Designing a minibinder for hydroxyacylglutathione hydrolase

The target is hydroxyacylglutathione hydrolase from Pseudomonadota.

Target sequence: MNLNSIPAFQDNYIWVLNDETGRCLIVDPGEAAPVLKAITDNRWHPEAILLTHHHNDHVGGVADLCKQFPNLVVYGPQETINKGATKIVADGDKIALLGQQFQVFATPGHTLGHICFYSAPYLFCGDTLFSGGCGRLFEGTAAPDVSIVTEN

Starting binder sequence: QLYKNAAKFKGNAVIKITPLDGGYYKFEILQKAASPFKKDDYDAYLVQDGVTEKVEILSADDDIQIIKVPSDYIENSKSFGLIVFKKKQ

Modelled complex:
Amino acid sequence: MNLNSIPAFQDNYIWVLNDETGRCLIVDPGEAAPVLKAITDNRWHPEAILLTHHHNDHVGGVADLCKQFPNLVVYGPQETINKGATKIVADGDKIALLGQQFQVFATPGHTLGHICFYSAPYLFCGDTLFSGGCGRLFEGTAAPDVSIVTEN
Amino acid sequence: QLYKNAAKFKGNAVIKITPLDGGYYKFEILQKAASPFKKDDYDAYLVQDGVTEKVEILSADDDIQIIKVPSDYIENSKSFGLIVFKKKQ
């Protein structure tokens, strides 16, 4: 499994996780164009989109990506139902993707419905930037919160 | 606000979590570098049950911050938080 970063806007990443056969998933595609270029350049075959929350800089590319790849499944929390999610997921859910299990954790804070996705060794945190708590990542029943805050 | 001065990463973040020898975990924090992250400018802390403990930052790059986290914090079935503070000059 290879993790790839695609810069988006001035202060965001779009993440792509691919296997050795070029099957991939896309995390929080805020815009479609740089993702489409990366798919072409790397000869990837996207199978899923993972959405952490509903803000436009995380979901803005979903419609165009689904137009180009009509078989994409879009996983997201309830708040993304009108942002292109085709499968709603919640805390404790498990998703089989790319031959791995992804676990969903509710991490409310940045948005009320914010979630994270975990598949060892990667935790896709979205914009969860403040937390007073963190669950055990390997137990599956507690919500992980990781807060990383910089002094301005 | 307990965490007013904590480090804040911009944009969509990923943490790579791998075990280390000697009862620790490595947290590799992936972020978009708006400016170079220098480890000597920062302190990192674990928070569990309202108790805060300083942890070691192993290295820092433009895109990756490596933090050494004791395995007890991960494996004890209790919630924990990770906070990164920018030091004041």

All structures and binding effects described here, however plausible, are computed predictions rather than measurements.

1. A6E/L30F leaves the modelled interaction about as strong as before. In the binder's second strand, phenylalanine rests against target W15 just as leucine did, so the aromatic ring seems to add little. Loop position 6 gives up a faint contact with target V149 to E151, and the binder shifts. The starting sequence remains the working design.

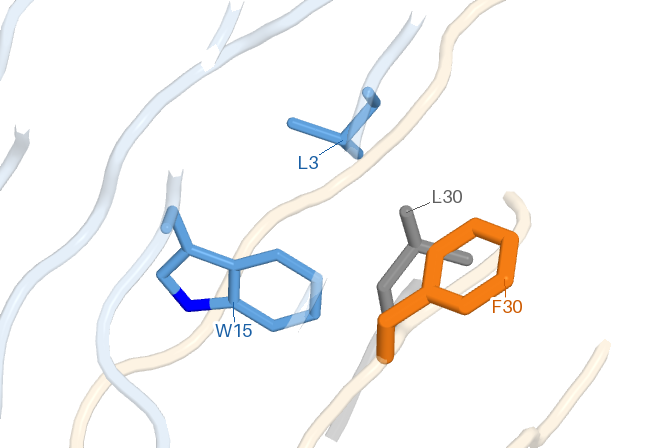
L30F beside target L3 and W15, with the old side chain gray, the new one orange and target residues blue. Throughout, dashed lines are the polar contacts of just the one model drawn; the text counts only contacts that most of the models share.

2. A6V/K8H/A13Y/Y42N comes out far behind in the prediction. The binder can no longer be placed reliably, so its new contacts are unknown. In the working design, positions 6, 8 and 42 lie near target T150, while A13, in the first strand, forms backbone hydrogen bonds with target C125 and G126. Tyrosine may crowd that pairing, but it is not tested alone.

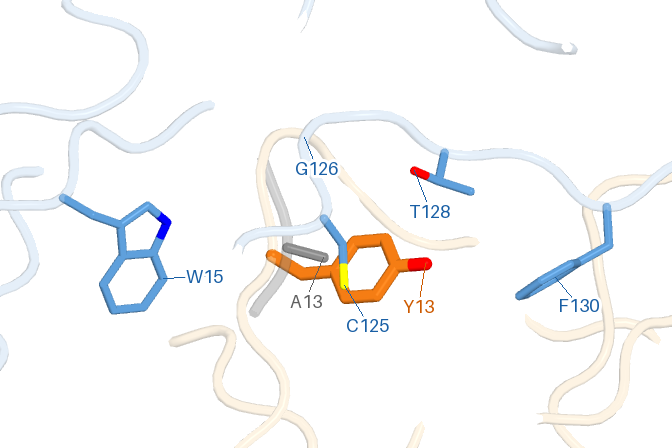
A13Y among target W15, C125, G126, T128 and F130.

3. With I29L/Q31S, the prediction is essentially level. The binder shifts, and strand position 29 trades its packing against target I148 for a glancing contact with L129. Loop position 31 loses its light touch on target Y13. Neither original contact appears essential, and the edits are not kept.

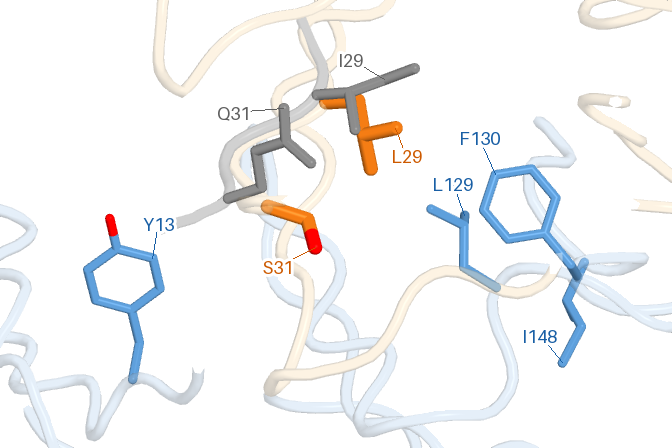
I29L/Q31S with target Y13, L129, F130 and I148.

4. K16S/D63S/F80A/K88I makes the modelled interaction weaker. In the first strand, the short serine at 16 reaches target Y122 but no longer P121, and loop position 63 loses its hydrogen bond to target Y13. Binder position 80 stays marginal and 88 stays off the interface. Shortening several side chains at once may explain the decline.

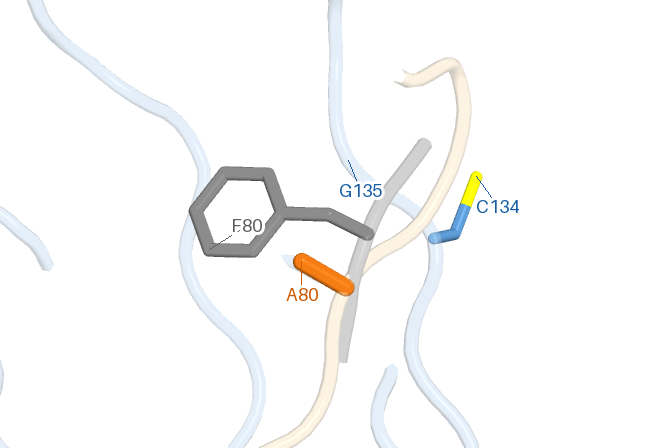
F80A near target C134 and G135.

5. A13L/I74V finishes about even with the working design and is set aside. Leucine at 13 preserves the backbone bonds and adds packing against target C125, so some extra bulk fits there. Valine in the binder's helix meets target F138 as isoleucine did. Losses elsewhere, including binder L30 against target W15, may offset any gain.

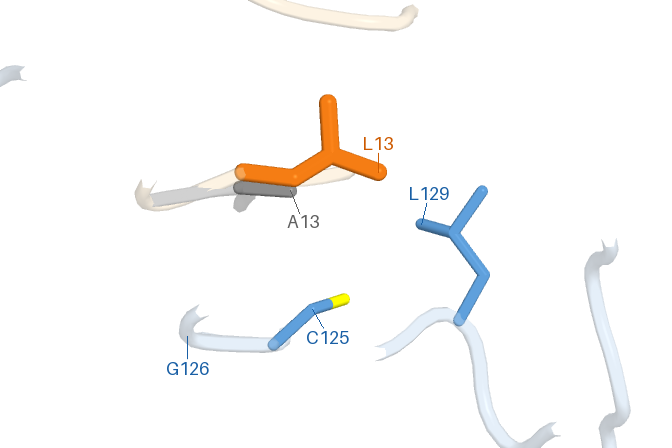
A13L beside target C125, G126 and L129.

6. Q1F/K16F/K32L/L82F comes out far ahead in the prediction and becomes the working design. Binder F16 lies against target Y122, a plausible aromatic pairing, though it leaves P121. Loop residue L32 keeps target Y13 but releases the polar Q10 and D11. Strand position 82 exchanges packing on target V146 and a backbone bond to S147 for light contact with L129 to S131, while binder F1 stays clear of the target. As the binder resettles, its I17, F27 and Q31 pick up target L123, S131 and L129, respectively. The new seating may be the benefit, but no single edit can take the credit.

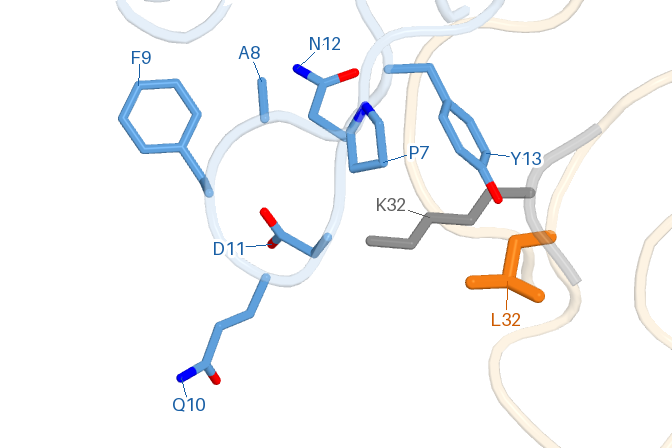
K32L alongside the target stretch from P7 to Y13.

7. Under A13K/F82K, the modelled interaction gets much weaker. Both lysines find partners: K13 keeps its backbone pairing and adds a hydrogen bond to the backbone of target T128, and K82 meets target V149. However, the binder moves, separating its N12 backbone from target W15, its Q31 from target L129 and its L32 from target Y13. Placing charges near nonpolar surface may cost more than the new contacts return.

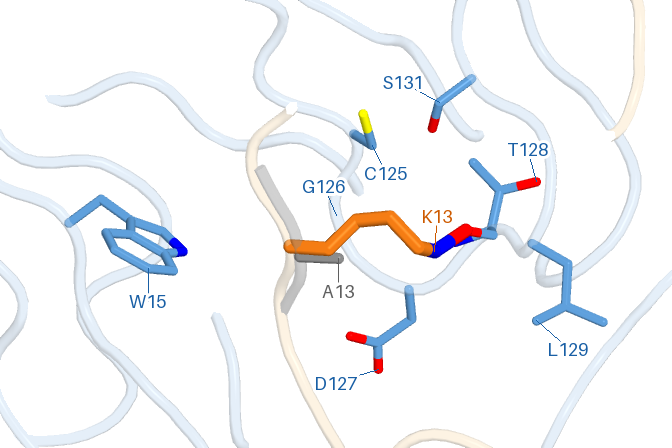
A13K with target W15, C125 to L129, and S131.

8. D63Y/S71L makes no appreciable difference to the prediction and is not kept. Tyrosine at loop position 63 only grazes target Y13, as aspartate did, and helix position 71 has no lasting contact in either form. The added nonpolar surface apparently goes unused.

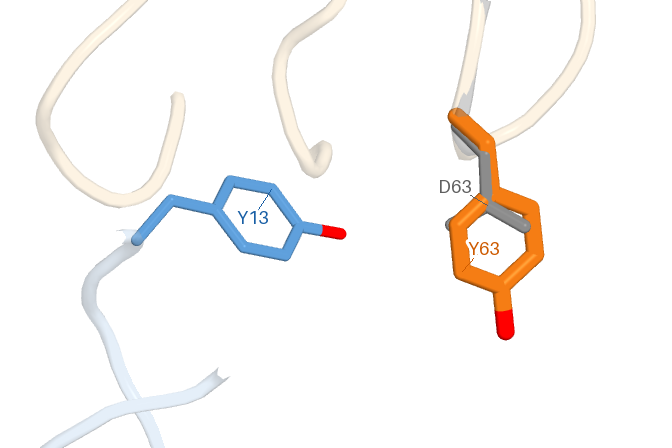
D63Y next to target Y13.

9. L30M/L32K strengthens the modelled interaction, and both edits enter the working design. Flexible methionine reaches target L3 as well as W15, covering more of that hydrophobic patch. The restored lysine touches target D11 along with Y13. Nearby, binder K10 gains a salt bridge to D11, although binder G11 loses its backbone bond to that residue. Better packing and better charge pairing could both contribute.

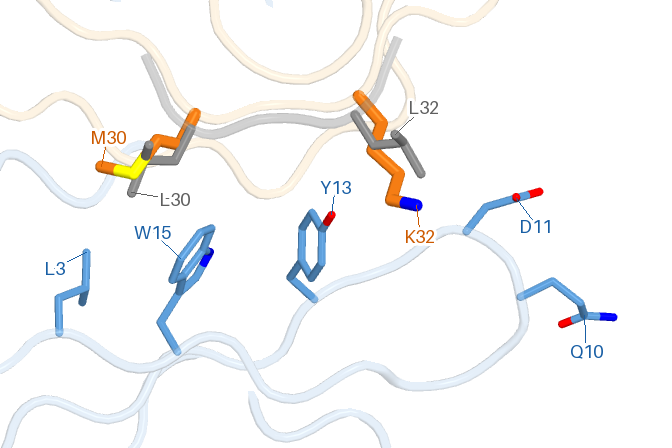
L30M/L32K with target L3, Q10, D11, Y13 and W15.

10. A6Y/Q31I falls far behind in the prediction. Both loop positions find nonpolar partners, with Y6 brushing target V146 and I31 settling against target F130. But the binder shifts, and its N12 loses hydrogen bonds to the backbone of target Y13, G126 and D127. The new packing seems a poor exchange for that polar network.

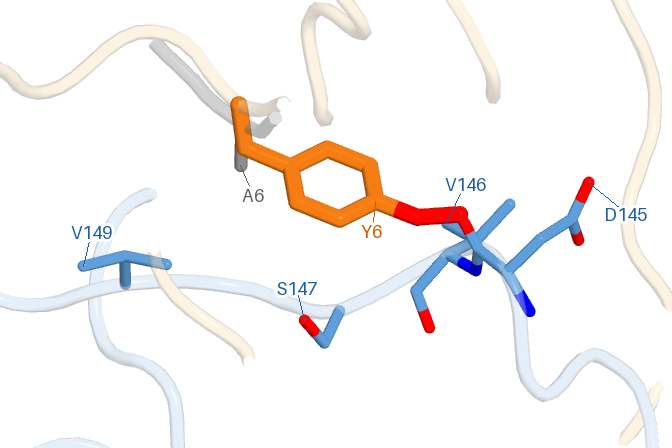
A6Y near target D145, V146, S147 and V149, with the old binder superimposed on the new pose.

11. The modelled interaction gets weaker with A6S/K10I/F82R/I83Q. Isoleucine at 10 still touches target D11 but cannot form the salt bridge, a likely cost. In the seventh strand, R82 leans on target L129, and Q83 replaces packing against target S131 with a hydrogen bond to its backbone. Binder position 6 remains out of contact. The effects of these edits cannot be separated.

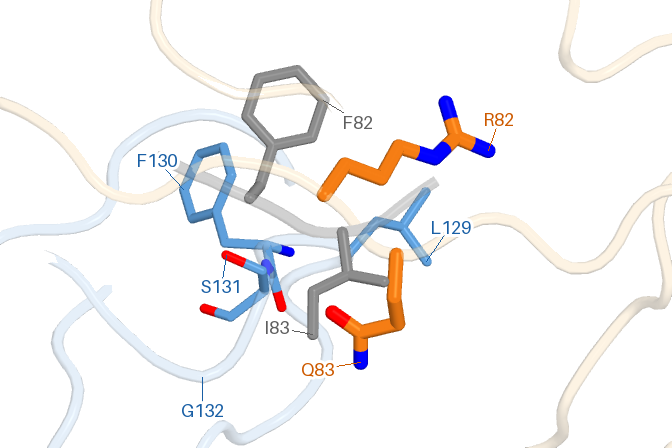
F82R/I83Q beside target L129 to G132.

12. K32V/E75V/S77L/G81S comes out far behind in the prediction. Valine at 32 retains target Y13 but not D11. Loop position 77 gives up its backbone bond to target G135, and the leucine instead lies against target F105 and F130. Binder positions 75 and 81 lose faint contacts, and binder Y25 leaves target F138. The leucine may help draw this region into a less favorable arrangement.

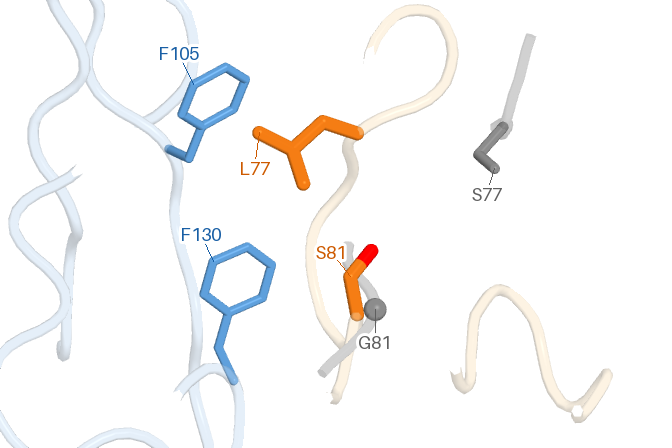
S77L/G81S with target F105 and F130, the old binder overlaid on the new pose.

13. F16K/A34E/Y73K/F82L greatly weakens the modelled interaction. Lysine at 16 keeps target P121 and Y122, and loop position 34 touches nothing before or after. The visible changes lie elsewhere: helix position 73 leaves target G133, and L82 recovers its original backbone bond to target S147 as the binder moves and its I17 loses target L123. This looks like a partial reversal of the seating reached in trial 6.

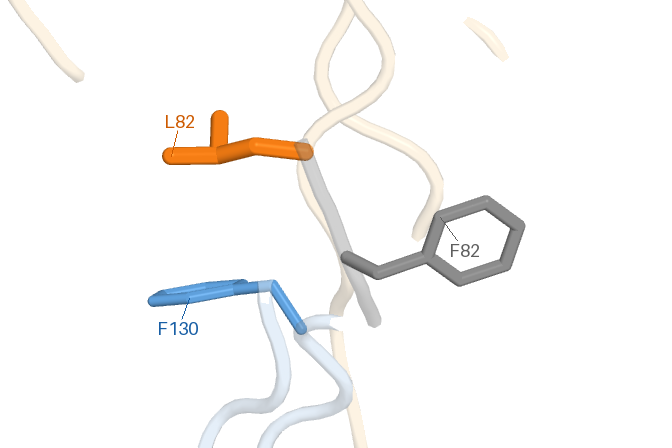
F82L near target F130, with the old binder superimposed on the new pose.

14. I74V/S77A lands far behind in the prediction. In the working design, both positions bond to target G135 through the backbone, and I74 nestles against target L137 and F138. All these contacts vanish as the binder shifts. Since I74V is tolerated in trial 5, the cost probably depends on the newer seating or on the pairing with S77A.

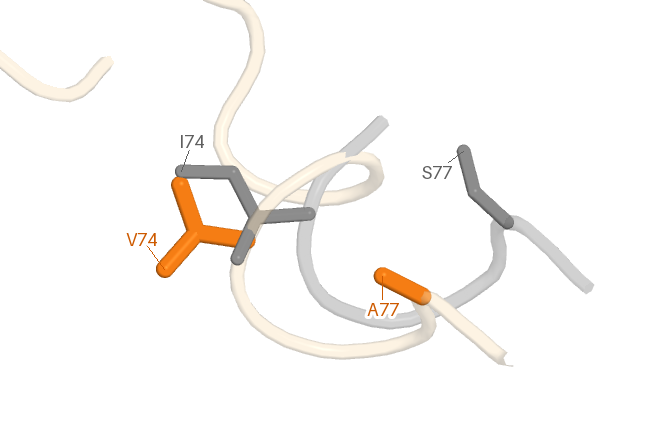
I74V/S77A, with the old binder overlaid on the new pose and no target residue near enough to draw.

15. F1Q/L46I gives a weaker modelled interaction. Neither the binder's first residue nor position 46, in its third strand, has a stable target contact before or after. Binder Y73 and I74 lose target G133 and L137, respectively, but contacts at the edited sites do not explain the result.

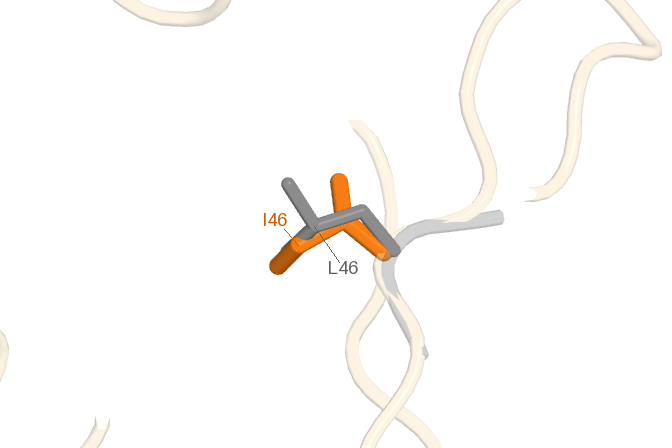
L46I, with the old binder superimposed on the new pose and no target residue within drawing range.

16. F16K/S77A holds level in the prediction, and the working design stays as it is. Lysine's long aliphatic stem can lie against target P121 and Y122 in place of the ring. Alanine keeps the bond to target G135, which uses only backbone atoms. The helix contacts lost in trial 15 disappear here too, so their loss alone is unlikely to explain that earlier decline.

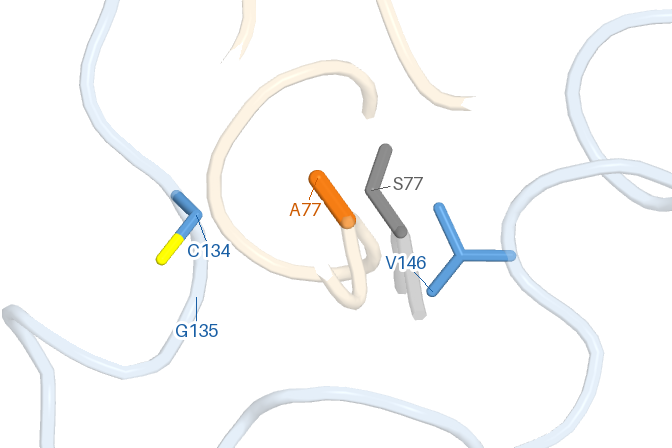
S77A with target C134, G135 and V146.

17. A7L/G11W/N12Y/I15W comes out far behind in the prediction. No dependable binding arrangement emerges. In the working design, A7 is free of the target, but G11 lies close to it, N12 hydrogen-bonds with target Y13, W15, G126 and D127, and I15 pairs with target L123. Large aromatic side chains probably overfill this closely fitted segment, though none is tested separately.

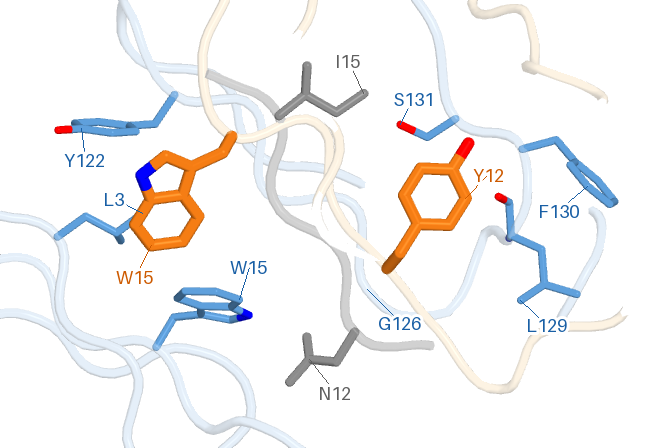
N12Y/I15W laid onto the earlier design's pose, among target L3, W15, Y122, G126 and L129 to S131.

18. With S35E/S77A, the modelled interaction gets much weaker. Loop position 35 stays off the target, while A77 now only skims target G133 to G135, without the backbone bond. Binder V14 and K32 also lose target Y122 and D11, respectively. Because S77A is tolerated in trial 16, the glutamate or the combination may be responsible, but the contacts do not show how.

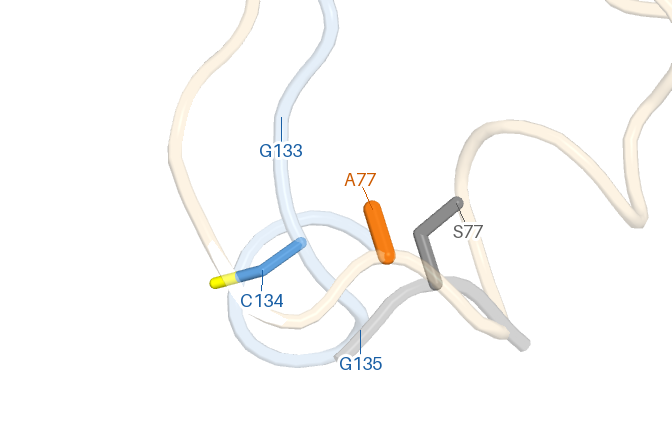
S77A beside target G133, C134 and G135.

The best design overall is that of trial 9, far ahead of the start in the prediction. It carries Q1F/K16F/L30M/L82F, with position 32 returned to lysine.

Final binder sequence: FLYKNAAKFKGNAVIFITPLDGGYYKFEIMQKAASPFKKDDYDAYLVQDGVTEKVEILSADDDIQIIKVPSDYIENSKSFGFIVFKKKQ

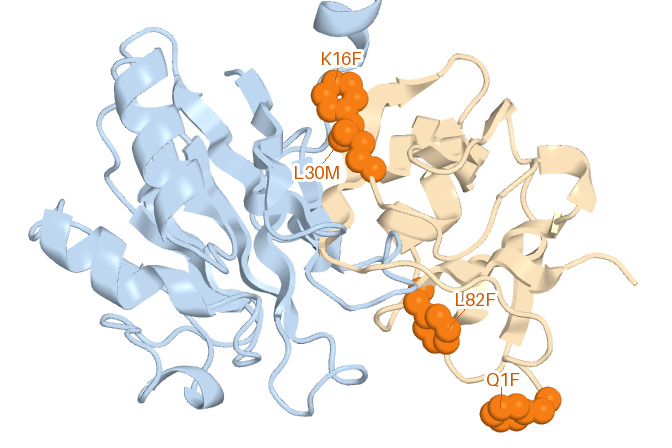
The whole final complex, with the target pale blue, the binder pale orange and side chains that differ from the start as orange spheres.

For this target, the predictions favor a binder whose first strand pairs backbone to backbone with target P121 to G126, through binder A13, I15 and I17. They favor a compact polar asparagine at 12 and a modest nonpolar residue at 13. Hydrophobic V14 and M30 cover target L3 and W15, while position 16 suits a side chain long enough to reach target P121 and Y122, either phenylalanine or lysine. Lysines at 10 and 32 complement target D11.

Elsewhere, the favored design sets hydrophobic Y25 and I74 against target F138, with the binder backbone at 74 and 77 bonded to target G135. Phenylalanine at 82 appears worth keeping despite its light contacts, since every variant that replaces it falls behind, though always alongside other edits. The predictions disfavor combinations that crowd binder positions 11 to 15 with aromatic rings, put charge at 13 or 82, or gain hydrophobic contact at the expense of the hydrogen bonds around binder N12 and target G135.